Substitutions in a nanobody against a UPF0033 domain-containing protein

The target was a UPF0033 domain-containing protein, possibly just one domain of it, and the binder was a 122-residue nanobody. Every structure and binding effect here was computed, not measured.

Target sequence: MTHHLQVLGYVCPFPVVEAEKAMANLAPGDELVIDFDCTQATESLPRWAMQHGYRVTAFEQTGDAQWRIRIQKAS

Starting nanobody: EVQLVESGGGLVQAGGSLRLFCAASGFTSSIKHTAWLRQAPGKRREWVAMILSSGFTLYADSVKDRFTISRDNAKNTVSLQMNSLKPEDTAIYFCAADVEVIHRGSYYFDHWGQGTQVTVSS

Predicted complex (target, then binder):
């Protein structure tokens, strides 16, 4: 299942806080897709995913200072 | 109810170090996230460091590589090690727990300490 998390307008560090809350509710194999515009999260979201053993499946810039990252919860 | 008490503030010269402590009491098993924030005179309160329930740590860019947040679950304490202090770090430092985002661009912590003063002289 793919879950979308919209955190555009959230100041750092709160995109990561919301990502941790959302991932806790997902099943192994599910995907979390996060839209964010906090520049620090371009570093902190991949690092957070790696620390949890999640897999980053895509990471792209979607606009001026806006990004989307796709993270799969490990099985 | 959770209560937070900060300690360890004081006067220190630029380049020095200081360690702050945040002691939690009450229903502490419900605490998920702990943060340090600071407020300088005439400035808005800003977040400094955060430790998530997972142990994941985050820092404001202005303190990255100088400050370290850590947690001792056995003592229900969170600490902030502050190295290479600058006069710009002068502020009241607050410990806060369990963040909720109310609106885009704003947030609310459920629990706050009363603050501890840190003064960095040039």
């Amino acid at each position: 299942m793919t879950h979308h998390l919209q955190v555009l307008g959230y100041v750092c560090p709160f995109p990561v806080v919301e990502a941790e809350k959302a991932m806790a509710n997902l099943a192994p194999g599910d995907e979390l897709v996060i839209d964010f515009d906090c520049t620090q999260a371009t570093e902190s979201l991949p690092r957070w995913a790696m620390q949890h053993g999640y897999r980053v499946t895509a990471f792209e810039q979607t606009g001026d200072a806006q990004w989307r990252i796709r993270i799969q919860k490990a099985s | 109810e959770v209560q937070l008490v900060e300690s360890g503030g004081g006067l220190v010269q630029a380049g020095g170090s200081l360690r702050l402590f945040c002691a939690a009491s009450g229903f502490t098993s419900s605490i998920k996230h702990t943060a340090w924030l600071r407020q300088a005179p005439g400035k808005r309160r800003e977040w400094v460091a955060m430790i998530l329930s997972s142990g994941f740590t985050l820092y404001a860019d202005s303190v990255k590589d100088r400050f370290t947040i850590s947690r001792d679950n056995a003592k229900n304490t969170v600490s902030l090690q502050m190295n290479s202090l600058k006069p710009e770090d002068t502020a009241i430092y607050f410990c806060a727990a369990d963040v909720e985002v109310i609106h885009r661009g704003s947030y609310y912590f459920d629990h706050w300490g009363q603050g501890t003063q840190v003064t960095v002289s040039s």

Numbering is sequential along each chain, and residues belong to the binder unless assigned to the target.

At the start, CDR2 lay against a largely helical surface. Phe56 nestled among target Val16, Arg47, Trp48 and Gln51, while Ser53 and Ser54 hydrogen-bonded to target Glu20. Met50, Leu58 and framework Trp47 gathered around target Pro13, and CDR3 covered target Tyr10 and Phe14. Each mutant was built on and compared with the incumbent, the best design so far.

1. Introducing p.Ser106Asn gave essentially no shift in predicted binding. Neither serine nor asparagine made lasting contact with the target from this CDR3 position, and the starting design remained the incumbent.

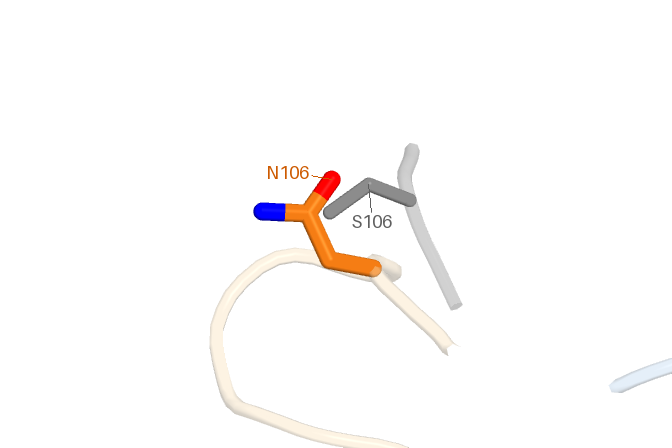
Binder p.Ser106Asn, with the old side chain gray and the new orange; target residues, blue in close-ups, are too distant to appear. Here and below, any dashes link polar atoms that lie close in one sampled model; the text follows the consensus of the predictions, so the two can differ.

2. Under p.Ser53Lys, p.Ser106Asn and p.Tyr107Pro, computed affinity moved upward. Lys53 hydrogen-bonded to target Glu20 through its backbone, and Ser54 gained a similar bond. Proline kept tyrosine's contact with target Phe14 and may have stiffened CDR3, although Gly105 lost its backbone bond to target Gly9. No one substitution could be credited, and all three passed into the new incumbent.

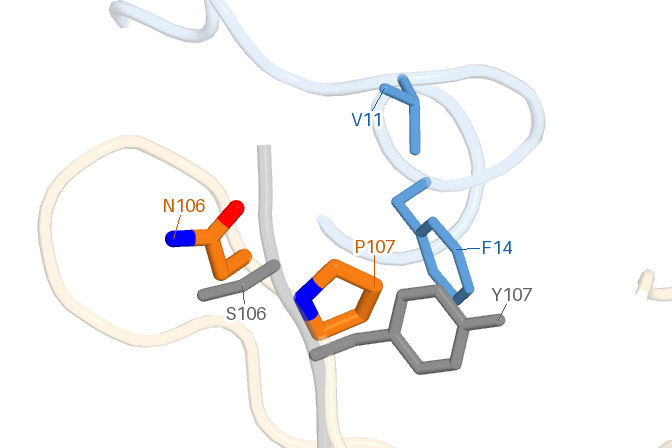
Binder p.Tyr107Pro and p.Ser106Asn, with target Val11 and Phe14.

3. The binder with p.Gly55Ala was expected to bind about as avidly as the incumbent. Both glycine and alanine only grazed target Gln51, so the extra methyl group in CDR2 apparently had little to engage. It was not kept.

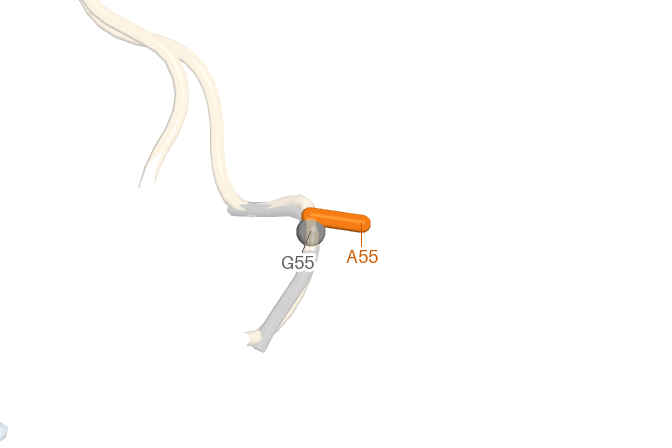
Binder p.Gly55Ala, with no target residue near enough to draw.

4. With p.Ser54Asn, p.Tyr59Phe and p.Phe109Met in place, the binder was predicted to underperform the incumbent. Asn54 still bonded to target His52 but lost serine's bonds to target Glu20, and Met109 let go of target Phe14. Backbone bonds from Lys53 to target Glu20 and from Val99 to target Lys21 also disappeared. Phe59 preserved the backbone bond to target Gln40, which needs no ring hydroxyl, making it the least likely cause.

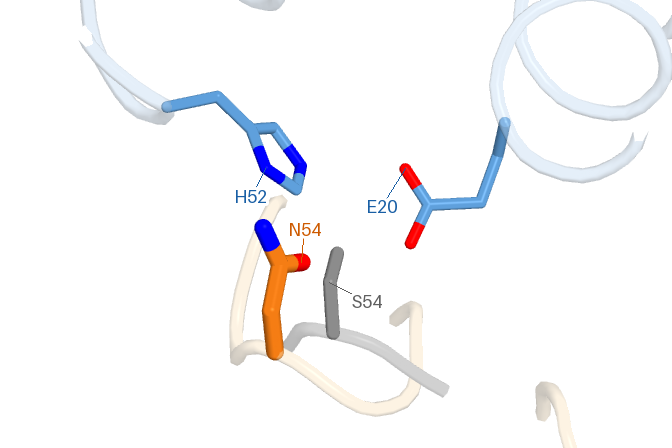
Binder p.Ser54Asn, with target Glu20 and His52.

5. The model said that p.Lys32Arg, p.Tyr108Gly and p.Phe109Tyr together strengthened the interface. In CDR1, Arg32 reached target Lys21, whereas lysine had lacked a steady partner. Tyr109 kept an aromatic ring against target Phe14, which Gly108 brushed. Pro107 gained contact with target Tyr10 and Trp47 with target Gln40, while Val99 lost its contacts and Lys53 its backbone bond. Removing bulk at 108 may have let CDR3 settle differently. This mutant became the incumbent.

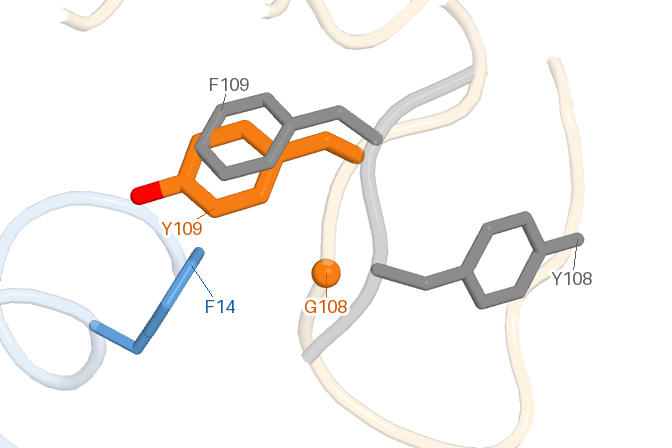
Binder p.Phe109Tyr and p.Tyr108Gly, with target Phe14.

6. Were p.Asp98His adopted, the prediction ran, the target would be held more weakly. Asp98 in CDR3 had formed a salt bridge with target Lys21, which histidine scarcely reached. Because this substitution came alone, it pointed to the value of a negative charge here.

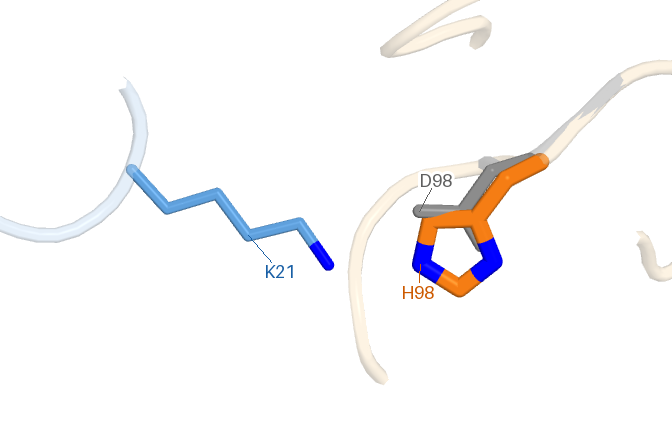
Binder p.Asp98His, with target Lys21.

7. Introducing p.Arg32Tyr, p.His33Val and p.Phe56Gln brought a steep decline in predicted binding. The mutant could not be placed reliably, so its contacts were unknown. Previously, Arg32 had touched target Lys21 and His33 target Val17, while Phe56 had filled the site beside target Trp48. Trading that ring for a polar amide was one plausible cause.

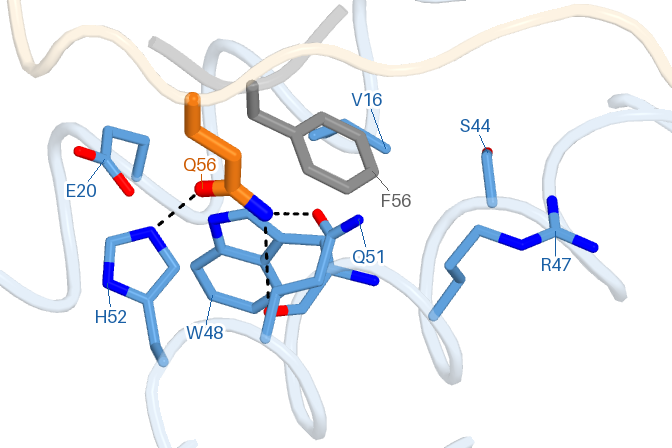
Binder p.Phe56Gln, with target residues including Val16, Arg47, Trp48 and Gln51.

8. Under p.Leu52Arg, p.Leu58Ser and p.Arg104Asp, modelled affinity fell sharply, and no trustworthy binding geometry emerged. Leu52 had rested against target Glu20, and Leu58 against target Pro13 and Val16, whereas Arg104 had no steady partner in the incumbent. Losing the two nonpolar CDR2 side chains therefore seemed the likelier problem.

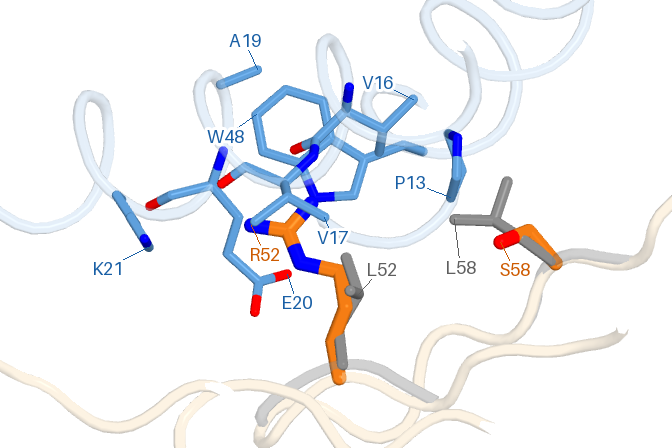
Binder p.Leu52Arg and p.Leu58Ser laid onto the earlier design's pose, with target residues including Pro13, Val16 and Glu20.

9. The binder with p.Lys53Arg, p.Gly105Ile and p.Tyr109Glu was expected to bind far less avidly than the incumbent. Position 53 still only skimmed target Glu20, but Ile105 lost glycine's light touch on target Tyr10, and Glu109 left target Phe14. Contacts made by Arg32, Trp47 and Pro107 went too. A carboxylate is a poor partner for a nonpolar ring, which may have contributed.

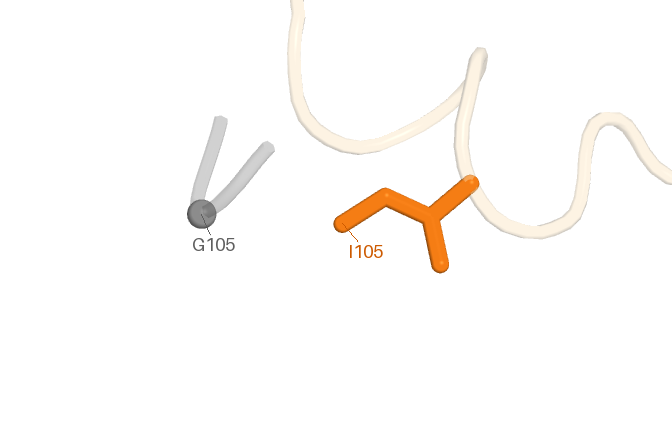
Binder p.Gly105Ile, with the old binder laid onto the new pose and no target residue close enough to draw.

10. With p.Pro107Tyr, p.Gly108Tyr and p.Tyr109Phe restoring three starting residues, the binder was predicted to fall far short of the incumbent. Tyr107 touched target Phe14 but no longer target Tyr10, and neither Tyr108 nor Phe109 held a steady contact. Val99 recovered its contacts, while Arg32 and Trp47 lost ground. The shape of the loop seemed to matter more than its supply of aromatic rings.

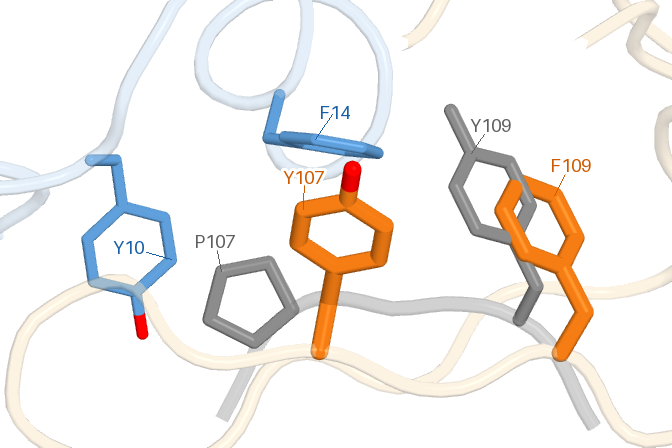
Binder p.Pro107Tyr and p.Tyr109Phe, with target Tyr10 and Phe14.

11. According to the model, p.Gly108Met alone greatly weakened the interface. Only a glancing contact with target Phe14 vanished, too little to explain the result. Glycine may permit a backbone turn or close approach that bulky residues hinder, a reading also consistent with the tyrosine variants here.

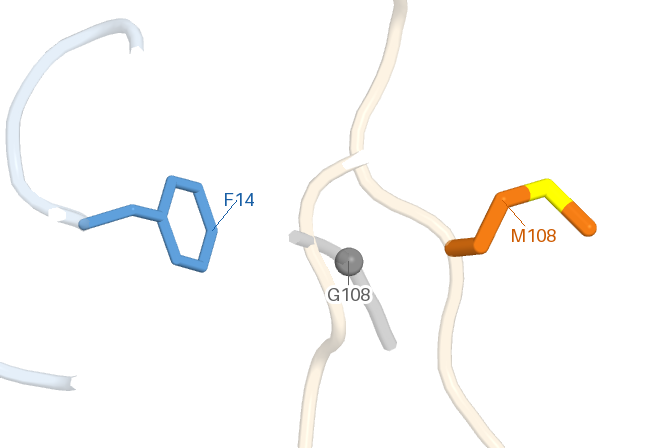
Binder p.Gly108Met, with target Phe14.

12. Were p.Met50Val, p.Leu52Lys and p.Ser54Arg adopted, the target would, by prediction, be held far more weakly. The mutant's placement was uncertain. Met50 had covered target Pro13, Phe14 and Val17, while Leu52 and Ser54 had met target Glu20. Positive charges near a glutamate can look attractive, but these long side chains may have disrupted a close fit, as may the shorter, branched valine.

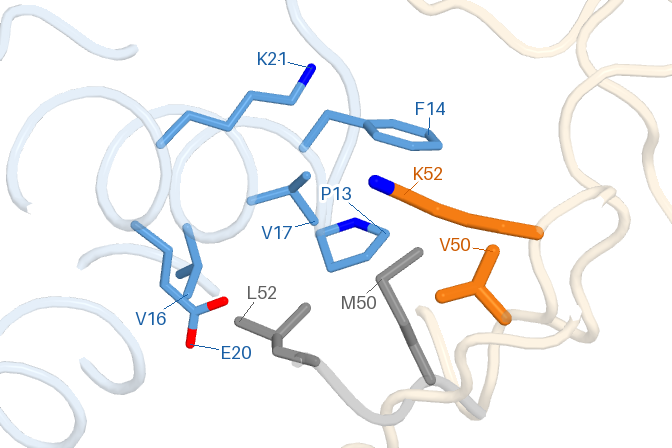
Binder p.Met50Val and p.Leu52Lys, with target residues including Pro13, Phe14, Val17 and Glu20.

13. Introducing p.Arg32Gln, p.Leu52Lys and p.Tyr109Arg produced a large drop in computed binding, with no dependable complex to inspect. The original residues had contacted target Lys21, Glu20 and Phe14, respectively. A positive charge at 52 again accompanied a poor result, though it was never tested alone.

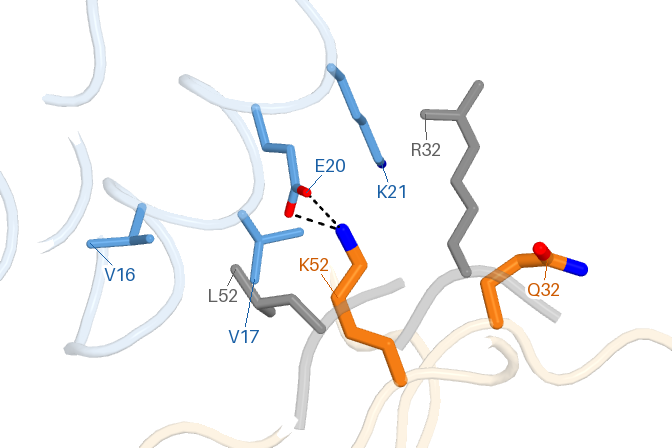
Binder p.Leu52Lys and p.Arg32Gln, with target Val16, Val17, Glu20 and Lys21.

14. Under p.Phe56Tyr, predicted affinity moved steeply downward. Tyrosine kept the ring's contacts and even added hydrogen bonds to the backbone of target Ser44 and Trp48. However, Thr57 lost its backbone bond to target Arg47, and Lys64 came near that same positively charged residue. Accommodating the hydroxyl may have displaced neighboring residues at a cost greater than the new bonds repaid.

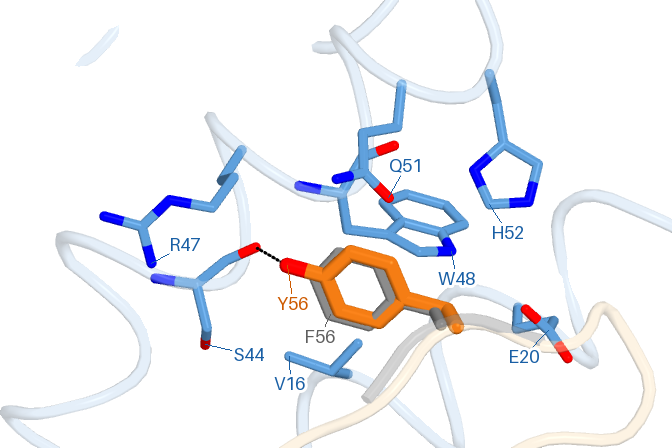
Binder p.Phe56Tyr, with target residues including Val16, Ser44, Arg47 and Trp48.

15. The binder with p.Leu52Met, p.Asp98Arg and p.Pro107Gly was expected to bind much less avidly than the incumbent. Met52 spread across target Val16, Val17, Glu20 and Trp48. Arg98 touched target Phe14 and Val17 and formed a salt bridge with target Glu18, replacing the one to target Lys21. Meanwhile, Gly107 retained only a faint contact with target Phe14, and Ser54 lost its bonds to target Glu20. Those losses, perhaps with a looser CDR3, apparently outweighed the gains.

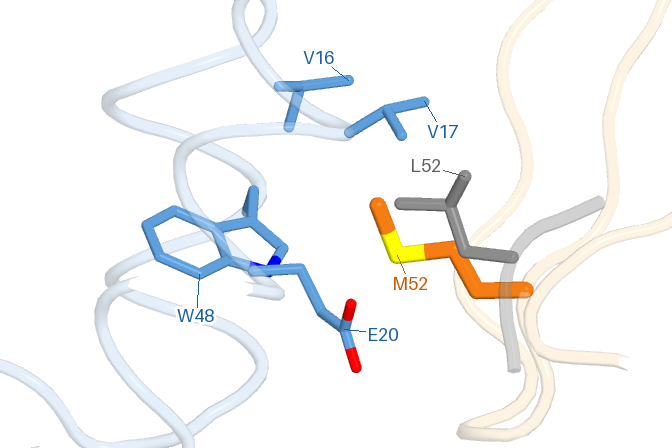
Binder p.Leu52Met, with target Val16, Val17, Glu20 and Trp48.

16. With p.His33Met in place, the binder was predicted to outbind the incumbent. Histidine had touched target Val17, and methionine reached target Phe14 as well, its flexible nonpolar chain plausibly suiting that patch better. Met50 gave up both contacts, and Leu58 exchanged target Val16 for target Gln40. Ser54 gained a hydrogen bond to target His52, and Phe56 met target Ser44. This CDR1 mutant became the incumbent.

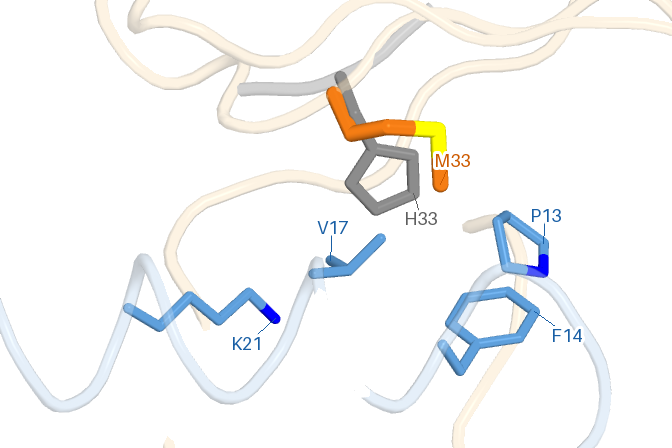
Binder p.His33Met, with target Pro13, Phe14, Val17 and Lys21.

17. The model indicated that p.Arg32Lys, p.Met33His and p.Asn106Glu severely weakened the interface. Lys32 lost contact with target Lys21, His33 lost target Phe14, and the CDR2 changes that had accompanied methionine were reversed. Glu106 also gave up a marginal contact with target Tyr10. This supported the value of Met33, though the three effects could not be separated.

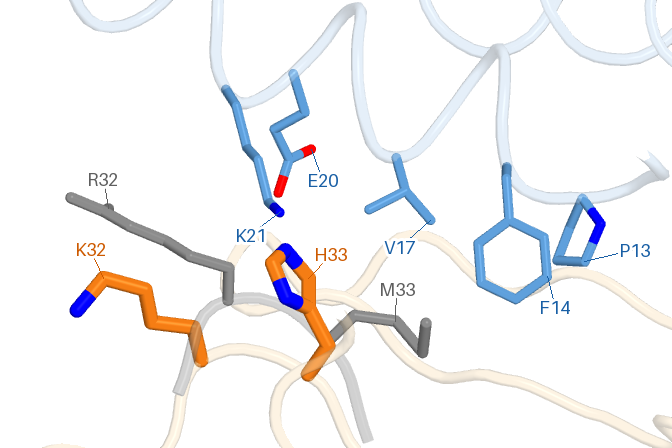
Binder p.Met33His and p.Arg32Lys, with target residues including Phe14, Val17 and Lys21.

18. Were p.Gly55Phe, p.Phe56Trp and p.Asp98Gln adopted, the computed hold on the target would be far weaker. Phe55 found no steady partner. Trp56 reached target His52 and hydrogen-bonded to target Gln51 but left target Ser44, while Ser54 and Thr57 lost backbone bonds, suggesting a crowded CDR2. Gln98 removed a like-charge pairing with target Glu18 but sacrificed the salt bridge to target Lys21. The incumbent stood.

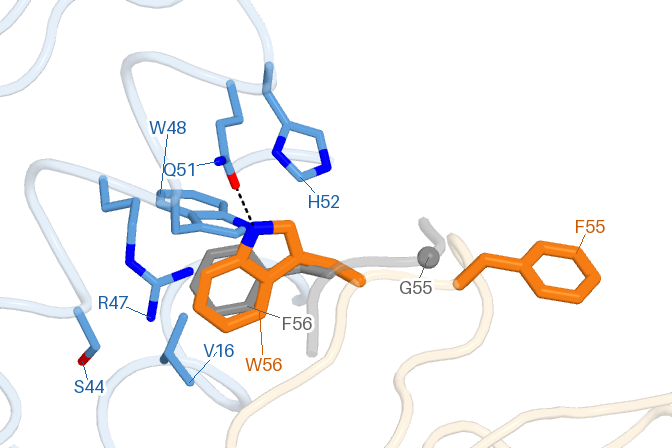
Binder p.Phe56Trp and p.Gly55Phe, with target residues including Arg47, Trp48, Gln51 and His52.

The best design overall was mutant 16, carrying p.Lys32Arg, p.His33Met, p.Ser53Lys, p.Ser106Asn, p.Tyr107Pro, p.Tyr108Gly and p.Phe109Tyr. It was predicted to bind far better than the starting design, and its interface was modelled with confidence.

Final nanobody: EVQLVESGGGLVQAGGSLRLFCAASGFTSSIRMTAWLRQAPGKRREWVAMILKSGFTLYADSVKDRFTISRDNAKNTVSLQMNSLKPEDTAIYFCAADVEVIHRGNPGYDHWGQGTQVTVSS

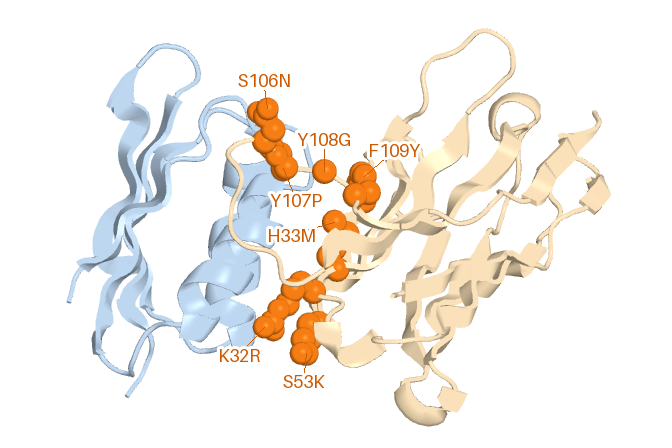
The final complex, with the target pale blue, the binder pale orange and side chains that differ from the start as orange spheres.

The predictions favored nonpolar cover for target Pro13, Phe14 and Val17, supplied by Met33, Trp47, Met50, Leu52, Leu58 and the ring of Tyr109. Among the retained substitutions, Met33 and Gly108 had support from single-substitution comparisons. Arg32, Pro107 and Tyr109 contacted the target but arrived in groups, so their individual worth was less certain.

The predictions also favored phenylalanine at 56 beside target Trp48, a small hydrogen-bonding serine at 54 for target Glu20 and His52, and an acid at 98 for target Lys21, with the backbone bonds from Thr57 and Tyr59 to target Arg47 and Gln40 left intact. They argued against a ring hydroxyl at 56, bulk at 108 and removal of the acid at 98. Less conclusively, because the evidence came from combined substitutions, they disfavored a positive charge at 52 and either charge at 109.